Target, the translationally-controlled tumor protein homolog from Theileria parva: MKVYKDLYSNDEVCSDAYDHHDPFDNADLSSVAFEVKTSKVPKGEEDYGIGYNDEEGADQMNVDPNVEMVVDVVDKFGLQSLSLTKKDYSSYIRKYIQRLVATLQEKNPERVEPFKTTVSDFVKHVLANFEDFEFYVGESLDYEAGLVYAYYKGEEVSPRLVFLKDGLVEERY

Starting nanobody (VHH): ELQLVESGGGLVQAGGSLTVSCAASGRTIINFLMGWSRQAPGKERELVAGITYTGITAYADSVKGRFTISRDNAKNTLYLQMNSLKPEDTAMYYCAAVDYSKTTRMAVADFDYWGQGTQVTVSG

Co-folded model of the target and the binder:
Amino acid sequence: MKVYKDLYSNDEVCSDAYDHHDPFDNADLSSVAFEVKTSKVPKGEEDYGIGYNDEEGADQMNVDPNVEMVVDVVDKFGLQSLSLTKKDYSSYIRKYIQRLVATLQEKNPERVEPFKTTVSDFVKHVLANFEDFEFYVGESLDYEAGLVYAYYKGEEVSPRLVFLKDGLVEERY
Amino acid sequence: ELQLVESGGGLVQAGGSLTVSCAASGRTIINFLMGWSRQAPGKERELVAGITYTGITAYADSVKGRFTISRDNAKNTLYLQMNSLKPEDTAMYYCAAVDYSKTTRMAVADFDYWGQGTQVTVSG
């Protein structure tokens, strides 16, 4: 199993248990980001899907209406909700991208120009649709580390989460 | 030295509301990251809400939408408004602070200054 850790905070924020999709259904952005579809699940129990049942029966597996439902990725990785204005985000993302570029120039300089070109379009999309986004950070609440971008696709009841790839490090367990 | 004193705790019925306050003295809080943590019997202390010196707020998923952290730098005071309280919110609530120049993190381990706590008990 591979875990994705924030490059700067070292917080675990996702894993390879969740399929990657093109961010915002835009393959042009896939070089800098990936998207994860989340689900609402009972708090603390991953195999609750065994109880899912189409059958009509007196002992239906939905008889526990008091079970708290949570977003699976948010709960599993302890992601913390962060509230920021468009102005806060603009200031944050400028600094964050400058920090990523500095890291890339040191560790992988050939990545710098492709990253800068495409991440600009990613940021433009977020700013143009800012009111549609909610933001998270990792469990340590490092407000200068990478954000997790949340939005609702169509009429889905659980959010899509988008991660900037260059702000993550893979670690095998 | 910065000193933090919480107040406003008490007994409240499930579904009720309560505001707890944290009065700071000795230093202004203007350059501090601030937070509220809680500790229930037999559990580890957990962060409930944080607020940066610029006013960016953060919440644990378990309280998002129910709790609101705020700060008033002129009164040197931190607040936590708690709505739709549940029995599982019963805990000792602690105010915490750290200078922004020391860290960008608001996890429990990163705070330097702590109050003595105020008890919130939710019955019902």

The site spans a target loop, Ser140 to Glu144, and a neighbouring strand, Ser81 to Ser83. The binder's CDR3 pairs with the loop through backbone hydrogen bonds, and CDR2 does likewise with the strand. Binder Leu33, Thr52 and Thr104 gather around target Tyr143, while framework Lys64 forms a salt bridge with target Glu134. Numbering is sequential along each chain. All structures and effects on binding are computed, and none has been measured.

## Variant 1

The CDR3 mutation p.Arg105Ser is predicted to be severely damaging. Arginine rests against target Ser140 and Asp142, and with serine the binder cannot be placed reliably. A long, positive side chain may be needed beside this acidic loop. The starting design remains the running best.

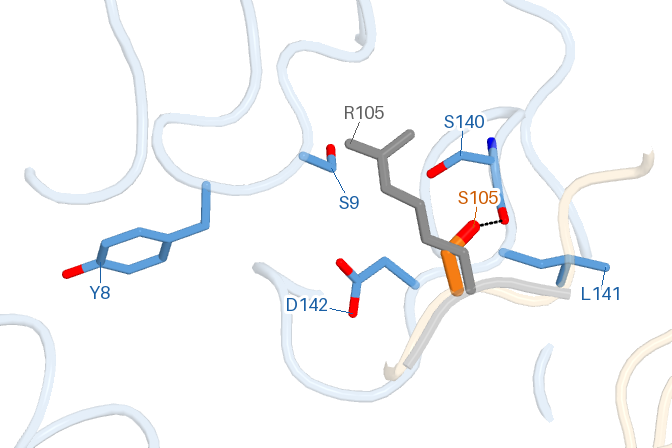
Binder p.Arg105Ser (old side chain gray, new orange) with target Ser9, Ser140 and Asp142 (blue). The close-ups each come from a single predicted structure, whose polar contacts are dashed; the text goes by what most predictions agree on, which may be fewer bonds.

## Variant 2

With p.Thr104Ser in CDR3, the design ranks higher and becomes the running best. Like threonine, serine hydrogen-bonds to target Asp142, pairs with the Tyr143 backbone and lies against Tyr143 and Glu144. The methyl group appears dispensable, but these unchanged contacts do not explain the gain.

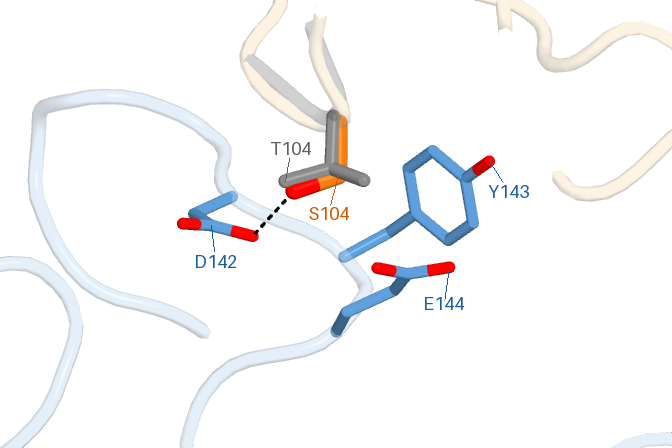
Binder p.Thr104Ser with target Asp142, Tyr143 and Glu144.

## Variant 3

The mutation p.Arg105His ranks far lower and is discarded. In the running best, arginine touches target Asp142 and hydrogen-bonds to the Ser9 backbone. Histidine contacts Ser140 and bonds to Asp142 instead. Elsewhere, CDR3 loses backbone bonds to target Ser140 and Tyr143, and binder Lys64 loses a bond to target Tyr136. Histidine may be too short or too weakly charged for this position.

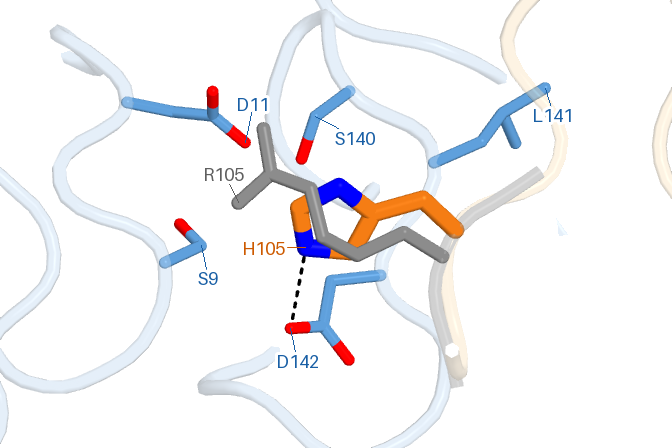
Binder p.Arg105His with target Ser9, Ser140 and Asp142.

## Variant 4

The combination p.Thr52Ala + p.Met106Leu + p.Ala107Gly is predicted to be deleterious and is not kept. In CDR2, Ala52 still meets target Tyr143, and in CDR3, Leu106 preserves the contacts with target Leu141. However, binder positions 106 and 107 both lose backbone bonds to target Ser140. The bond from binder Tyr59 to target Ser81 and the Lys64 salt bridge also disappear. The cost cannot be assigned to one mutation.

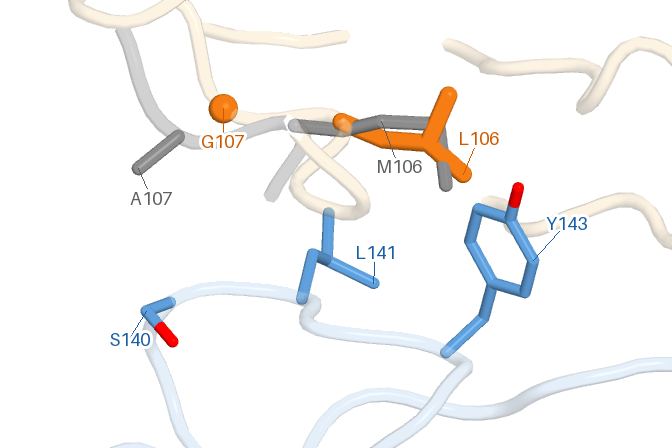
Binder p.Met106Leu + p.Ala107Gly with target Ser140, Leu141 and Tyr143.

## Variant 5

Alone, p.Ala107Gly is predicted to be neutral, leaving the running best unchanged. Glycine gives up alanine's packing against target Ser140 but keeps the backbone bond. The binder's Tyr59 bond and Lys64 salt bridge vanish here too, so their loss seems insufficient to explain variant 4.

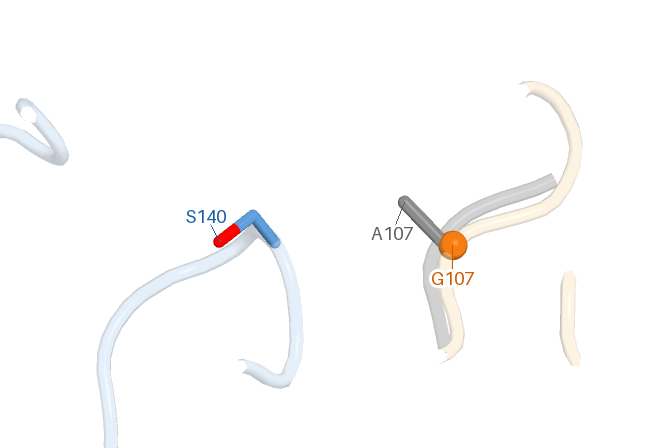
Binder p.Ala107Gly with target Ser140.

## Variant 6

Together, p.Leu33Asn + p.Thr57Lys + p.Arg105Lys are predicted to be advantageous, and all are carried forward. In CDR1, Asn33 retains leucine's contact with target Tyr143 and adds a hydrogen bond, which a hydrocarbon side chain cannot supply. In CDR2, Lys57 maintains backbone pairing with target Ser83. Lys105 keeps arginine's bond to target Ser9 and lies along Ser9, Ser140 and Asp142, although binder Ser104 loses its backbone bond to Tyr143. The Asn33 bond plausibly contributes, but no variant isolates it.

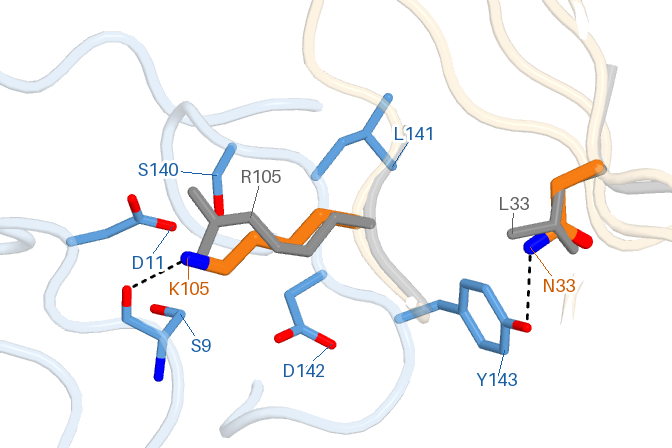
Binder p.Leu33Asn + p.Arg105Lys with target Ser9, Ser140, Asp142 and Tyr143.

## Variant 7

The single mutation p.Thr52Ala is predicted to be tolerated, with no clear gain, so threonine stays. Either side chain touches target Tyr143, suggesting that the threonine hydroxyl matters little. Binder Tyr53 and Ser104 gain contacts with Tyr143, Lys64 shifts a hydrogen bond from target Tyr136 to Ser81, and binder Asp61 parts from target Val74.

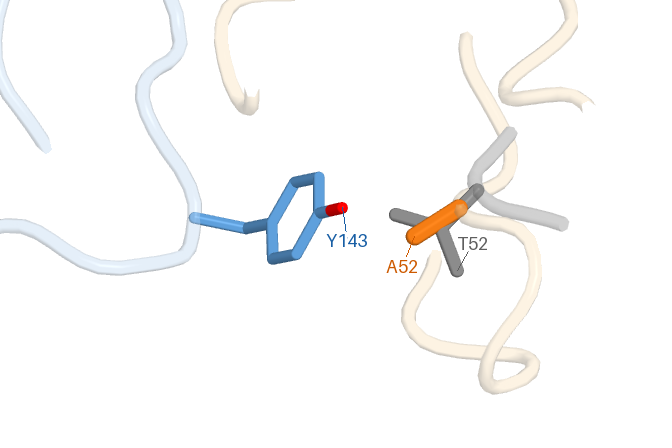
Binder p.Thr52Ala with target Tyr143.

## Variant 8

A design carrying p.Thr54Ser + p.Lys105Arg + p.Ala107Gly ranks lower and is set aside. CDR2 position 54 has no lasting target contact with either residue. Arg105 keeps the bond to target Ser9 and adds one to Ser140. Gly107 no longer packs against Ser140, binder Met106 loses its backbone bond to that residue, and binder Ile56 leaves target Leu82. These losses may outweigh the gains, which include a restored backbone bond from binder Ser104.

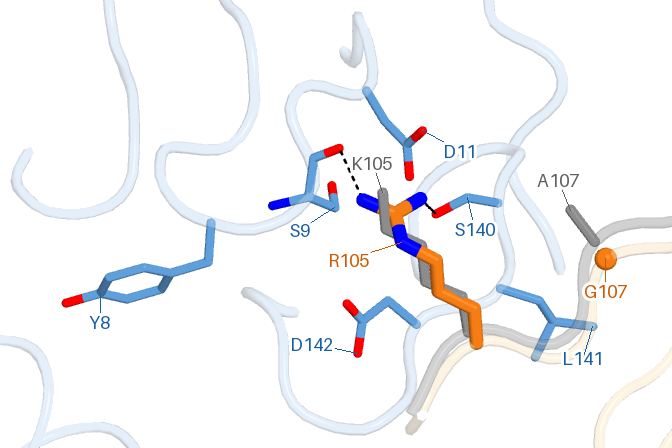
Binder p.Lys105Arg + p.Ala107Gly with target Ser9, Ser140 and Asp142.

## Variant 9

The set p.Tyr100Ala + p.Met106Leu + p.Ala107Gly is predicted to be slightly beneficial and gives the new running best. CDR3 position 100 only grazes target Tyr143, before and after. The branched, hydrophobic Leu106 keeps methionine's hold on target Leu141 and also reaches Tyr143, while binder Ser104 regains its backbone bond there. Positions 106 and 107 again lose their bonds to target Ser140. Since the same pair of mutations appears in variant 4, its effect may depend on the accompanying residues.

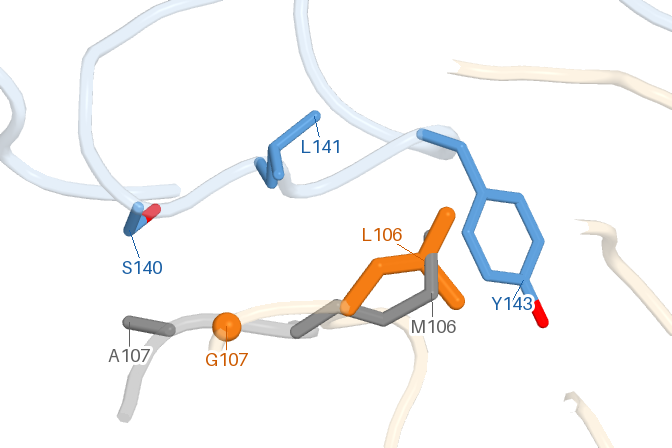
Binder p.Met106Leu + p.Ala107Gly with target Ser140, Leu141 and Tyr143.

## Variant 10

Introducing p.Lys57Thr + p.Lys105Arg + p.Gly107Gln is predicted to be harmful, and the running best stands. Thr57 preserves pairing with target Ser83, while Arg105 keeps lysine's contact with target Asp142 but not Ser140. Where glycine makes only glancing contact, Gln107 presses against target Ser140 and Leu141 and bonds to the Glu139 backbone. The contacts offer no clear reason for the decline.

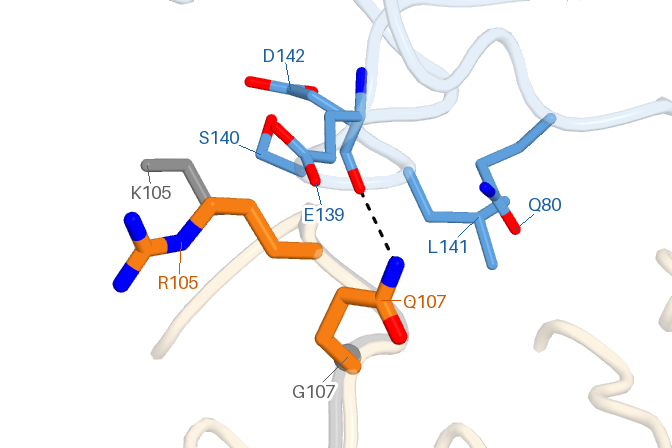
Binder p.Lys105Arg + p.Gly107Gln with target Glu139, Ser140, Leu141 and Asp142.

## Variant 11

By itself, p.Lys105Arg ranks about level with the running best, which keeps lysine. Both residues lie against target Ser140 and Asp142. Arginine adds a salt bridge to Asp142 and a bond to the Ser9 backbone, while binder Ile56 loses contact with target Leu82. Either long, basic residue seems to suit, so arginine alone is unlikely to account for variant 10.

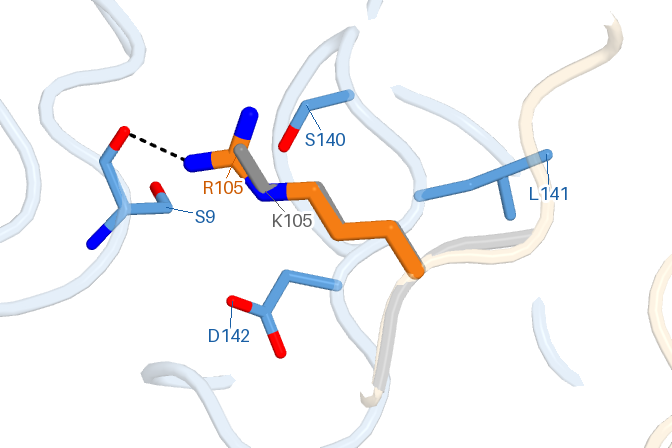
Binder p.Lys105Arg with target Ser9, Ser140 and Asp142.

## Variant 12

With p.Thr52Tyr + p.Ala58Ser + p.Ser104Asn, the design ranks far lower and is dropped. In CDR2, Tyr52 and Ser58 gain hydrogen bonds to the target backbone at Leu141 and Ser81, respectively. Asn104, however, engages only target Glu144, abandoning serine's bonds to Asp142 and Tyr143, and binder Asn33 also loses Tyr143. Larger side chains may crowd this part of the loop, though their separate effects are unresolved.

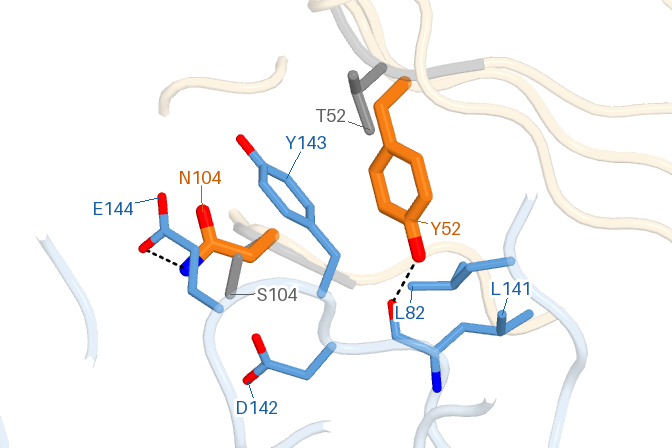
Binder p.Thr52Tyr + p.Ser104Asn with target Leu141, Asp142, Tyr143 and Glu144.

## Variant 13

The combination p.Met34Leu + p.Thr54Ser + p.Lys57Thr is predicted to be harmless but offers no clear gain and is not adopted. Before and after, CDR1 position 34 lacks persistent target contact, position 54 merely brushes target Asp88, and position 57 pairs with target Ser83. That pairing uses backbone atoms, which probably explains why either side chain serves.

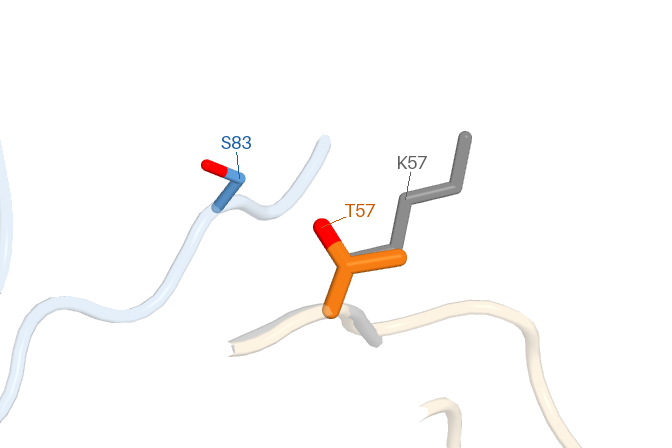
Binder p.Lys57Thr with target Ser83.

## Variant 14

Jointly, p.Tyr53Val + p.Ser104Leu + p.Gly107Arg are predicted to be strongly deleterious and are rejected. Binder Tyr53 and Gly107 only skim the target loop, whereas Ser104 bonds to target Asp142 and Tyr143. The variant yields no dependable complex to inspect. Replacing a small hydroxyl-bearing residue with leucine beside acidic residues is a plausible cause, as is added bulk at 107.

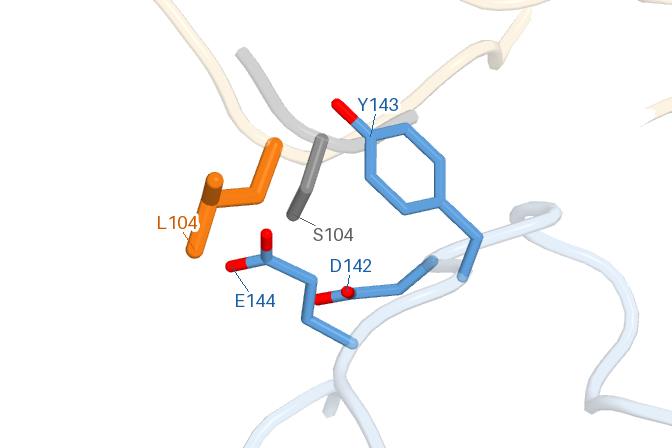
Binder p.Ser104Leu with target Asp142, Tyr143 and Glu144.

## Final design

Variant 9 is the overall best and ranks far higher than the start, with a confidently predicted interface. It carries p.Leu33Asn + p.Thr57Lys + p.Tyr100Ala + p.Thr104Ser + p.Arg105Lys + p.Met106Leu + p.Ala107Gly.

Final sequence: ELQLVESGGGLVQAGGSLTVSCAASGRTIINFNMGWSRQAPGKERELVAGITYTGIKAYADSVKGRFTISRDNAKNTLYLQMNSLKPEDTAMYYCAAVDASKTSKLGVADFDYWGQGTQVTVSG

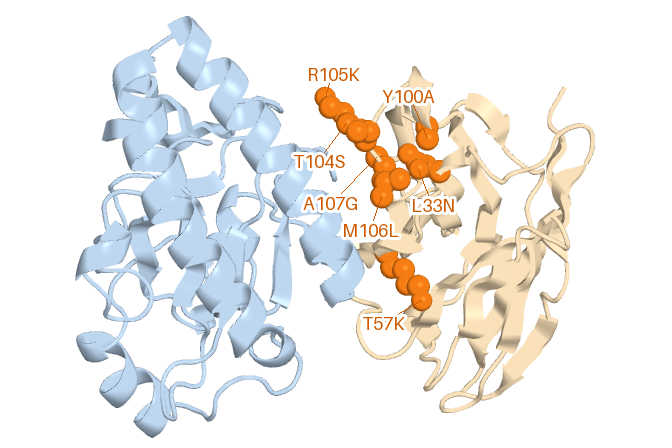
The final complex, with the target pale blue, the binder pale orange and side chains that differ from the start as orange spheres.

The predictions favor a binder whose residues 104 to 106 fit closely along the target's Ser140 to Glu144 loop. Serine is preferred at 104, beside target Asp142, followed by lysine or arginine at 105 and a hydrophobic leucine or methionine at 106, against target Leu141. Around target Tyr143, threonine or alanine serves at 52, and asparagine at 33 may help. Binder positions 57 and 59 pair with the target strand through their backbones, supported by Ile56 packing and the Lys64 salt bridge.

The predictions disfavor serine or histidine at 105. Larger residues at 52, 104 and 107 also warrant caution, although that evidence comes only from combined mutations. Extra hydrogen bonds do not by themselves improve predicted binding, particularly when contacts with target Asp142 and Tyr143 are sacrificed.